Interviewer: Two sequences to begin. The target is a CHY-type domain-containing protein from Salimicrobium, possibly one domain of a longer chain: MDIHGIRLDDKTRCRHYHNYEDVVAIKFYCCGEYYACIKCHEEMTEHEVEVWPSERQGESGIYCGNCRKEMAVEVYKEQTECPYCAHPFNAGCRFHFPYYFE
The starting binder is an antibody Fv, heavy-chain and light-chain: VH: EVQLLESGGGVVQPGGSLRLSCAASGFTLSDYDMNWVRQAPGRGLEWVSAILYPTNRTYYADSVKGRFTISRDNSKNTLYLQMNSLRAEDTAVYYCAKQEPLDEYYPKIQHLAYWGQGTLVTVSS VL: DIVMTQSPLSLPVTPGEPASISCRSSQSLLLSNGLDPLDWYLQKPGQSPQLLIYLVSNRLSGVPDRFSGSGSGTDFTLKISRVEAEDVGVYYCMQIGPVSHTFGQGTRLEIK

Structure prediction before any mutation:
Amino acid sequence: MDIHGIRLDDKTRCRHYHNYEDVVAIKFYCCGEYYACIKCHEEMTEHEVEVWPSERQGESGIYCGNCRKEMAVEVYKEQTECPYCAHPFNAGCRFHFPYYFE
Amino acid sequence: EVQLLESGGGVVQPGGSLRLSCAASGFTLSDYDMNWVRQAPGRGLEWVSAILYPTNRTYYADSVKGRFTISRDNSKNTLYLQMNSLRAEDTAVYYCAKQEPLDEYYPKIQHLAYWGQGTLVTVSS
Amino acid sequence: DIVMTQSPLSLPVTPGEPASISCRSSQSLLLSNGLDPLDWYLQKPGQSPQLLIYLVSNRLSGVPDRFSGSGSGTDFTLKISRVEAEDVGVYYCMQIGPVSHTFGQGTRLEIK
Repeated sequence: MDIHGIRLDDKTRCRHYHNYEDVVAIKFYCCGEYYACIKCHEEMTEHEVEVWPSERQGESGIYCGNCRKEMAVEVYKEQTECPYCAHPFNAGCRFHFPYYFE
Repeated sequence: EVQLLESGGGVVQPGGSLRLSCAASGFTLSDYDMNWVRQAPGRGLEWVSAILYPTNRTYYADSVKGRFTISRDNSKNTLYLQMNSLRAEDTAVYYCAKQEPLDEYYPKIQHLAYWGQGTLVTVSS
Repeated sequence: DIVMTQSPLSLPVTPGEPASISCRSSQSLLLSNGLDPLDWYLQKPGQSPQLLIYLVSNRLSGVPDRFSGSGSGTDFTLKISRVEAEDVGVYYCMQIGPVSHTFGQGTRLEIK
């Protein structure tokens, strides 16, 4: 599984968001590739960002860097922690949902 | 130094149109989420619209949906608000505001940290 | 939709005395990490709004320490320990959403 990001650690935390909870990588709808955050995607690519349409959010598009499991976008949006390993997700992530999802 | 300067306000009849501009300096406007907020005379603040970086997706308050369009021109470092089908209740001072993180530990929550001086729109018969 | 309700709407204060402004949200703002995305603004006469306090209780650089914020969930308070003439204006609380933001109605602070 290739997870892209700038200065990633082993839990897929990038240099932009490196708190204990920042373990989530997102599959970007525009390219189908996983990046640690929106800033990593913008710094590492030249194509335009496209968000996940509402009707596609049942598909797998979220990666937990703590346990290395994928989940559906819609499952992730309802969680405060990883449903597989219980690692907490960053509570501020919901303010970033408009960057990734309809 | 971050500066925002609104212009384009004026007096217009109901049903008319205006385009507001917000010229930015000290930062690249297209790299940030940008907002319009308005204030009717003697009244409180009301969020109107936002354009998000990097998707350029746009969002509107219910009171203005379908009538107002937010946009920006990267070459001019300028934010716009096209206002159509204006109504008397749209009379207000319109501010543009820059959204950015403030807290070192919680950078995903962003705040309206910089505001312009505002431009007055008056919709009257 | 979240509604933010401030009280009082008008607050005349004798100089040197304390002031307290309440802000209540129609829904809890509390996040899973214990933060509330609520900010306070001051609009001085003839000026644009300026941010005073972010995330309930954090003063911006240059904001005097006589200003303090507190609260959580649905109930938030801005206090001024000793009101000065330069504190006059309209105070707004604002809830931060992922896209949209919601202001309270404003509290007009005036010197008696």
Where on the target does it sit?

Designer: On a largely nonpolar, aromatic surface. One helix offers I38, K39 and E42; another region offers G92, C93, R94, F95, H96, P98 and Y99. Loops add Y17, N19, V49, V51, T80, N90, A91, F101 and E102. The heavy-chain covers most of this, while the light-chain gathers around F95 and P98. Binder numbering runs sequentially along each chain. Everything here, structures and binding effects alike, comes from computation; nobody has measured it at the bench.

Interviewer: The first candidate pairs heavy-chain K108P with light-chain P98S. What happens?

Designer: It is a far poorer predicted binder than the parent sequence, which stays. In the parent, K108 in CDR-H3 lies against the target's Y17, G92, C93 and H96 and forms a salt bridge with D22. Light-chain P98, in CDR-L3, touches the target's own P98. The candidate has no reliable modelled placement, so its contacts can't be read. Proline can't supply lysine's charge, which may matter, but the two mutations can't be separated.

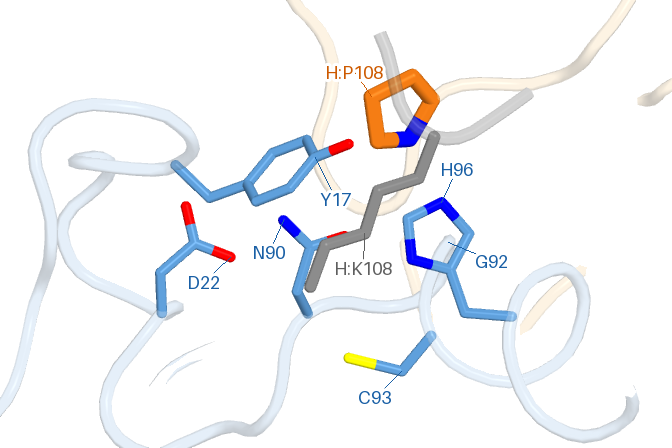
Heavy-chain K108P laid onto the earlier pose, old side chain gray, new one orange, and target residues including Y17, D22 and H96 blue. These views use one predicted model apiece and draw its polar contacts as dashes; the text counts only contacts that most of the models share.

Interviewer: Next, on the same parent, heavy-chain P107R together with I109L.

Designer: This pair is predicted to impair binding, so the parent sequence is kept. Both residues are in CDR-H3. P107 rests on the target's Y17, and R107 makes only slight contact there. L109 still meets F95, as I109 did. The weakened Y17 contact is a plausible reason, though I109L may contribute.

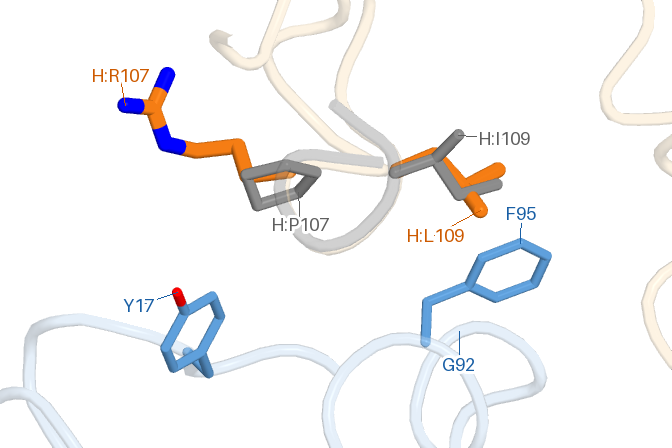
Heavy-chain P107R and I109L, with the target's Y17, G92 and F95.

Interviewer: What about heavy-chain K108T by itself?

Designer: The modelled interaction gets much weaker, and the parent sequence remains. With one mutation, the loss belongs to position 108. Threonine is shorter than lysine and uncharged, so it probably can't replace lysine's broad contact or its salt bridge with the target's D22. No dependable pose is available to show what it does instead.

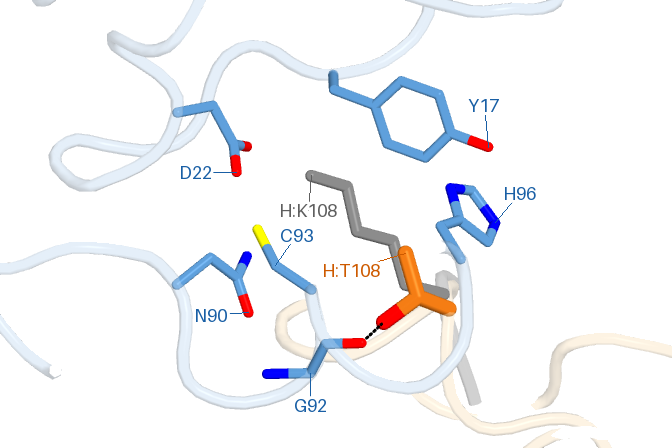
Heavy-chain K108T, with target residues including Y17, D22, G92 and H96.

Interviewer: And heavy-chain I109A, also alone?

Designer: Binding is predicted to suffer badly; the parent sequence is unchanged. I109 puts a branched, greasy side chain against the target's F95. Alanine has much less surface to offer that aromatic ring, which likely explains the drop, although the model again gives no trustworthy pose.

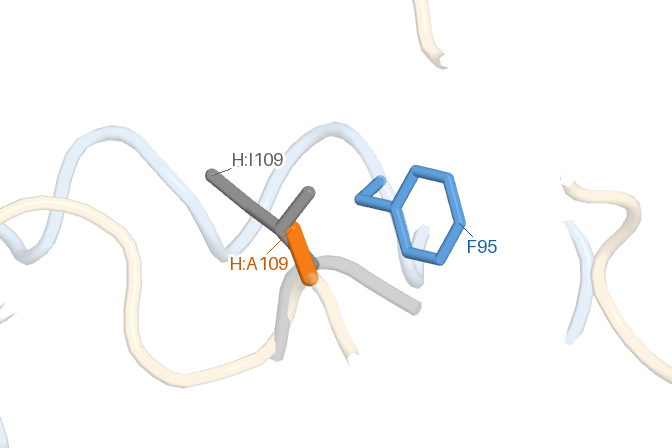
Heavy-chain I109A beside the target's F95.

Interviewer: Turning to the light-chain, L31F and P98F are made together.

Designer: They give a far poorer predicted binder, and neither is adopted. F31, in CDR-L1, keeps leucine's contacts with the target's R94 and F95. F98, in CDR-L3, moves from the target's P98 to R94 and F95. Heavy-chain K108 also loses its salt bridge with D22. Two added aromatic rings may be too bulky here, but the pair doesn't reveal which one does the harm.

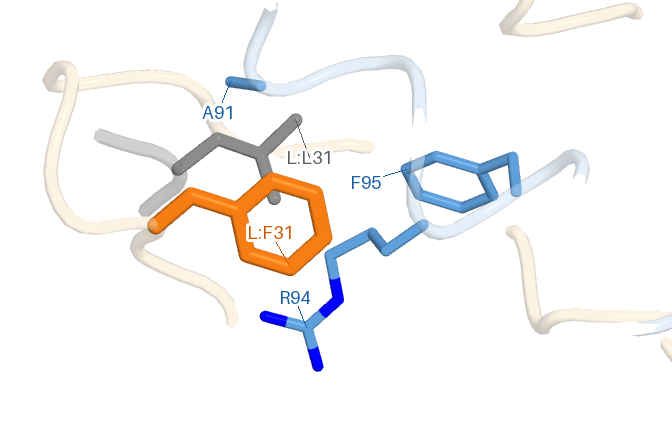
Light-chain L31F, with the target's A91, R94 and F95.

Interviewer: Then heavy-chain L52Y with light-chain P37M.

Designer: The predicted interaction weakens sharply, so the parent sequence stands. Y52, in CDR-H2, still meets the target's P98 and Y99, and M37, in CDR-L1, still meets F95. Nearby, heavy-chain P54 loses E42, T55 loses Y99 and light-chain L31 loses F95, while other contacts with Y99, P98 and A91 appear. The contacts don't clearly account for so large a drop.

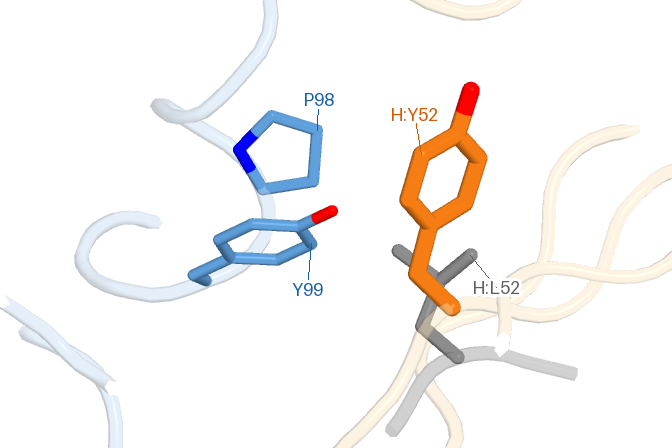
Heavy-chain L52Y, with the target's P98 and Y99.

Interviewer: Heavy-chain L52S is tried alone. How does it compare?

Designer: It is a much poorer predicted binder; L52 stays. Leucine covers the target's P98 and Y99 with a nonpolar side chain. Serine is small and polar, so it probably leaves that patch poorly covered. The candidate's own pose is too uncertain to confirm this.

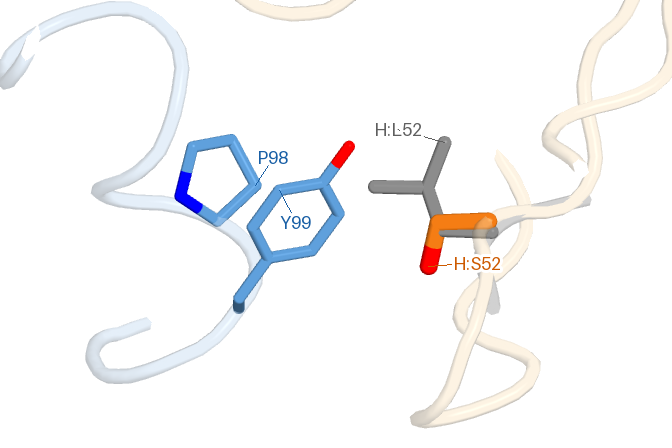
Heavy-chain L52S laid onto the earlier pose, with the target's P98 and Y99.

Interviewer: Now heavy-chain T55V, in CDR-H2.

Designer: This one is predicted to improve binding, and V55 enters the parent sequence. Both threonine and valine touch the target's V49 and Y99, so the contact list doesn't change. Valine swaps a hydroxyl for a methyl, which likely suits nonpolar surroundings better.

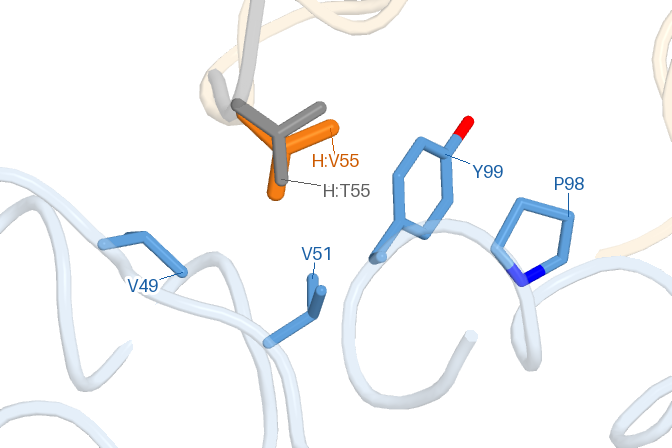
Heavy-chain T55V, with the target's V49, V51, P98 and Y99.

Interviewer: With V55 in place, heavy-chain K108Q comes next.

Designer: Predicted binding gets worse, though less severely than with K108T, and K108 is retained. Q108 still reaches the target's Y17, G92 and H96, but gives up C93 and the salt bridge with D22. Glutamine has some of lysine's length without its charge, a reasonable explanation for the partial loss.

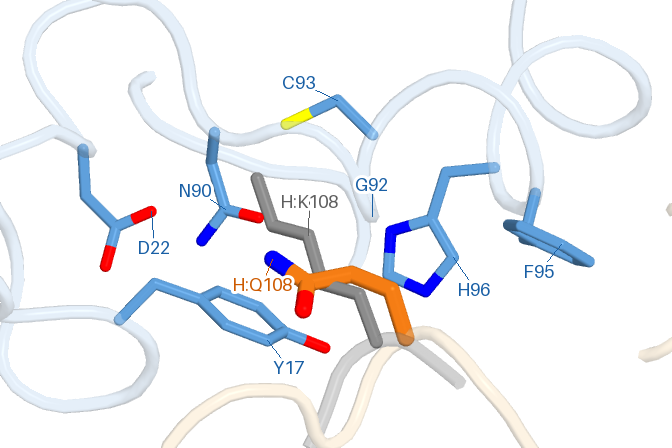
Heavy-chain K108Q, with target residues including Y17, D22, C93 and H96.

Interviewer: The next candidate combines heavy-chain Y53W and Y105R.

Designer: The pair is a better predicted binder, and both mutations join the parent sequence. In CDR-H2, Y53 makes only glancing contact with the target's E42 and Y99, whereas W53 lies across I38, K39 and E42. In CDR-H3, residue 105 hydrogen-bonds to N19 through its backbone before and after. Tryptophan's larger surface is the likelier contributor, but the two aren't tested apart.

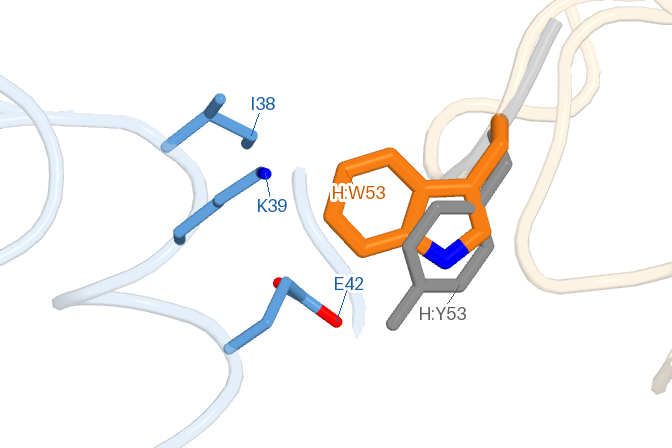
Heavy-chain Y53W, with the target's I38, K39 and E42.

Interviewer: From that parent, heavy-chain R57K is paired with light-chain N33K.

Designer: Predicted binding is essentially unchanged, so the parent sequence is kept. In CDR-H2, the R57 side chain hydrogen-bonds to the backbones of the target's P98 and F101 and touches V51 and E102; K57 keeps only the bond to P98. In CDR-L1, N33 touches A91, and K33 has no steady contact. New backbone hydrogen bonds from heavy-chain E104 to N19 and R105 to N90 may offset some losses, which include the K108 salt bridge.

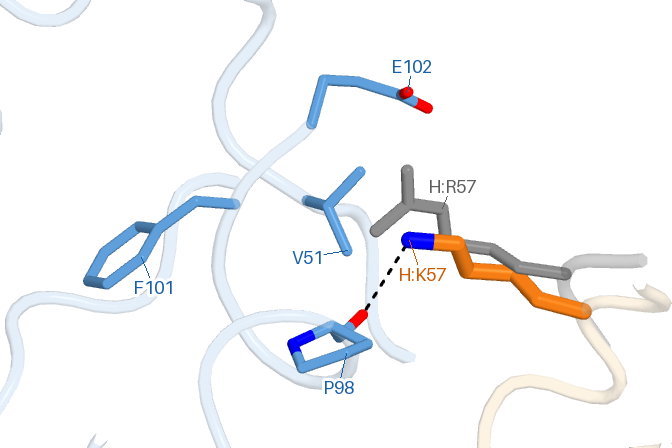
Heavy-chain R57K, with the target's V51, P98, F101 and E102.

Interviewer: Heavy-chain W53V and R57I, together?

Designer: The modelled interaction becomes far weaker, and neither is carried forward. V53 abandons the target's I38, K39 and E42, leaving a faint touch on Y99. I57 still meets V51 but can't make arginine's side-chain hydrogen bonds to P98 and F101. Losing aromatic surface and polar reach together plausibly explains the result, without showing which costs more.

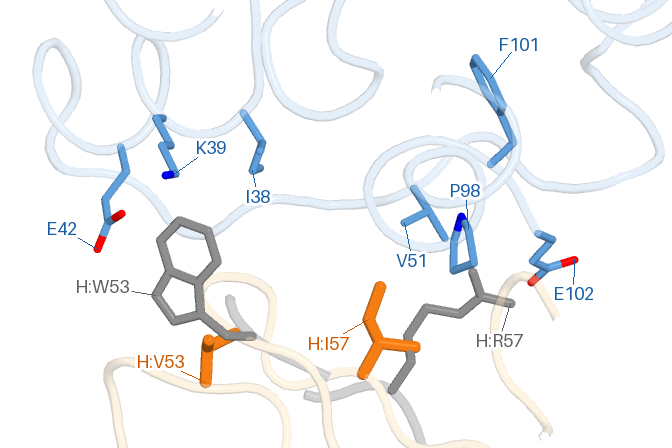
Heavy-chain W53V and R57I, with target residues including I38, E42, V51 and E102.

Interviewer: What follows from heavy-chain P54A with light-chain N33G?

Designer: Together they are predicted to improve binding, and both enter the parent sequence. In CDR-H2, P54 touches the target's I38 and E42; A54 touches I38 and Y99. Beside it, W53 gains contact and a hydrogen bond with Y99. G33 gives up N33's contact with A91. Smaller alanine may let W53 settle better, but the gain belongs to the pair.

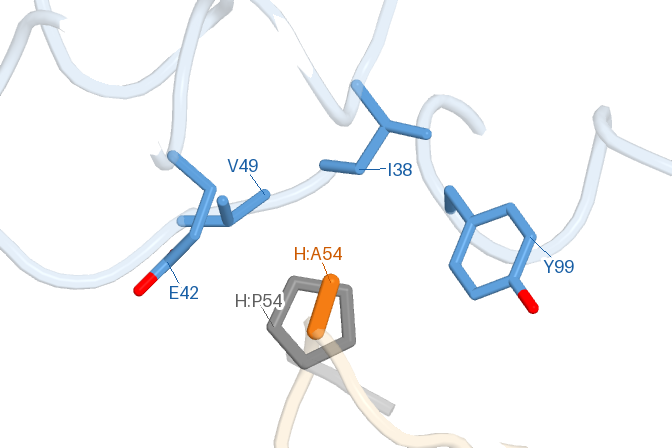
Heavy-chain P54A, with the target's I38, E42, V49 and Y99.

Interviewer: Two tryptophans go into CDR-L3 next, light-chain I96W and P98W.

Designer: That makes a far poorer predicted binder, so I96 and P98 remain. W96 still meets the target's F95, while W98 trades F95 for F97 and keeps the target's P98. Elsewhere, light-chain L35 loses A91, and the heavy-chain backbone bonds from E104 to N19 and R105 to N90 vanish. The added bulk may disturb the fit, though neither mutation is isolated.

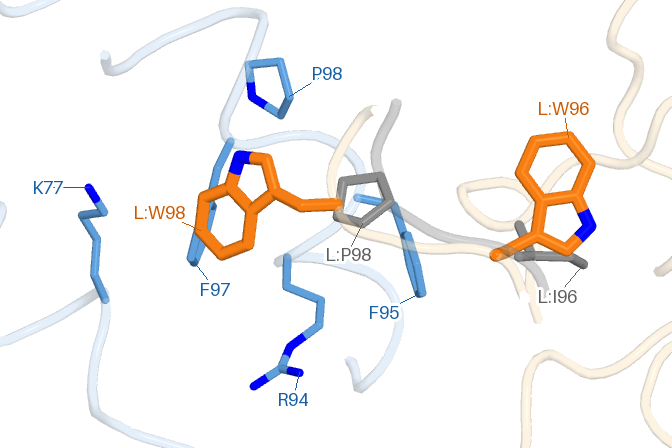
Light-chain I96W and P98W, with target residues including R94, F95, F97 and P98.

Interviewer: Heavy-chain L52F comes with light-chain L35G.

Designer: Predicted binding falls steeply, and the parent sequence is unchanged. F52 keeps leucine's contacts with the target's P98 and Y99. In CDR-L1, G35 loses L35's contact with A91, as expected without a side chain. Heavy-chain R105 also loses its backbone bonds to N19 and N90. The pair leaves the blame unassigned.

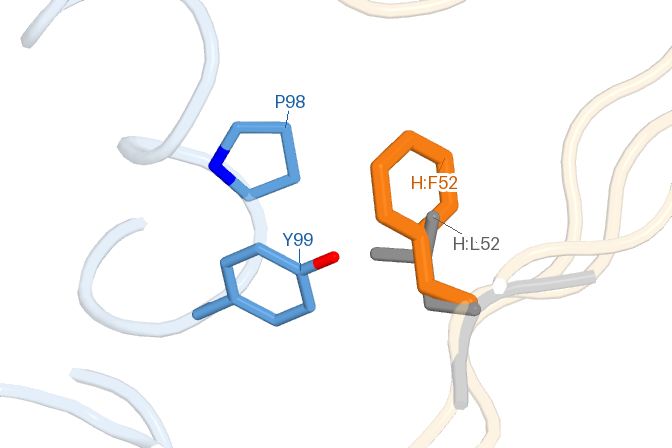
Heavy-chain L52F, with the target's P98 and Y99.

Interviewer: And heavy-chain A54L with P107I?

Designer: This candidate is predicted to bind far less well; A54 and P107 stay. L54 touches the target's I38 and Y99 and adds E42, and I107 still meets Y17. Yet W53 loses I38, K39 and its hydrogen bond to Y99. A larger residue 54 may crowd that tryptophan, although P107I could share the cost.

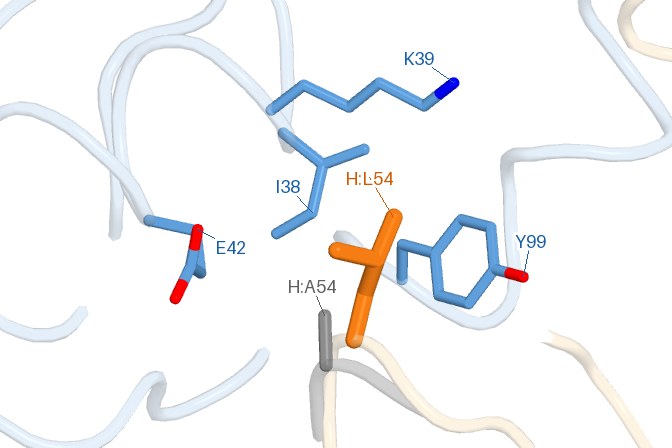
Heavy-chain A54L, with the target's I38, K39, E42 and Y99.

Interviewer: Next, heavy-chain Y106W and light-chain P37K.

Designer: The pair is a poorer predicted binder, so neither is kept. In CDR-H3, Y106 only grazes the target's N90, A91 and G92, and W106 does little more than graze N90 and A91. K37 still meets F95, but light-chain L35 loses A91. These modest changes don't settle the cause.

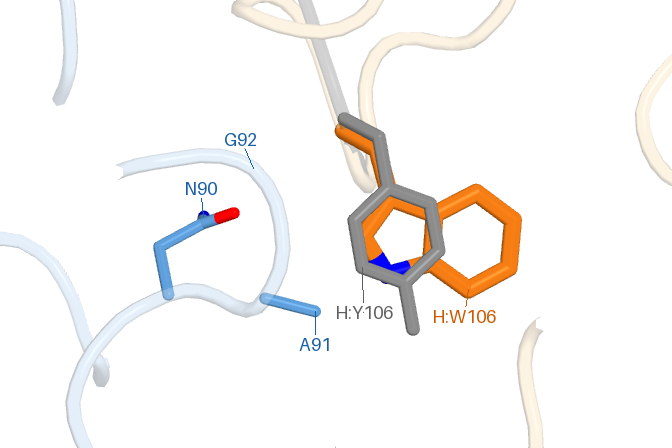
Heavy-chain Y106W, with the target's N90, A91 and G92.

Interviewer: Heavy-chain V55I, alone?

Designer: It leaves predicted binding about level, and V55 is retained. I55 keeps the target's V49 but loses Y99. Both side chains are nonpolar, which may be why the extra carbon makes little difference.

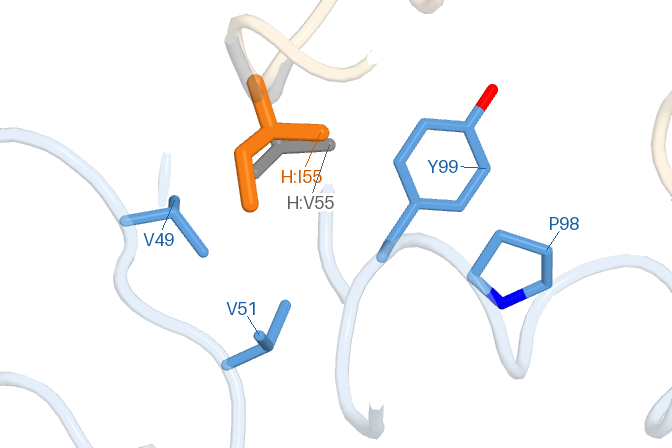
Heavy-chain V55I, with the target's V49, V51, P98 and Y99.

Interviewer: Where does that leave the best design?

Designer: It is the current parent sequence, with heavy-chain Y53W, P54A, T55V and Y105R plus light-chain N33G. It is predicted to bind far better than the start. The final sequence: VH: EVQLLESGGGVVQPGGSLRLSCAASGFTLSDYDMNWVRQAPGRGLEWVSAILWAVNRTYYADSVKGRFTISRDNSKNTLYLQMNSLRAEDTAVYYCAKQEPLDERYPKIQHLAYWGQGTLVTVSS VL: DIVMTQSPLSLPVTPGEPASISCRSSQSLLLSGGLDPLDWYLQKPGQSPQLLIYLVSNRLSGVPDRFSGSGSGTDFTLKISRVEAEDVGVYYCMQIGPVSHTFGQGTRLEIK

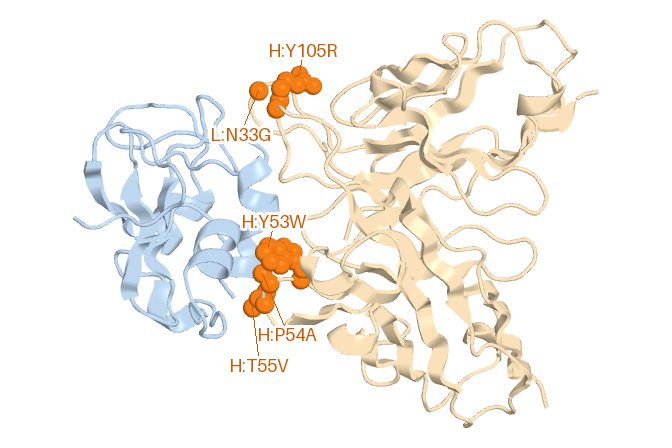
The whole final complex, target pale blue and binder pale orange, with side chains that differ from the start as orange spheres.

Interviewer: So what does this target want from a binder?

Designer: The predictions favor a nonpolar CDR-H2 with one polar anchor. On the heavy-chain, L52 covers the target's P98 and Y99; serine fails there alone, and tyrosine and phenylalanine fare badly in pairs. W53 offers broad aromatic surface to I38, K39, E42 and Y99, with small A54 beside it; leucine at 54 looks risky, though it was only tested in a pair. Position 55 prefers valine or isoleucine to threonine. R57 supplies side-chain hydrogen bonds to P98 and F101 and a salt bridge with E102; lysine appears tolerable, while isoleucine appears only in a poor pair.

In CDR-H3, keep K108 long and positively charged. Its D22 salt bridge is absent from the final model, so that bond can't be its whole value. Keep I109 against F95, since alanine is too small, and prefer P107 against Y17, with the caution that its replacements were all paired.

On the light-chain, L31, P37, I96 and P98 form a nonpolar surface around F95 and the target's P98. Extra aromatic bulk there accompanies large predicted losses, but always in pairs. L35 is worth keeping against A91, while position 33 seems more tolerant.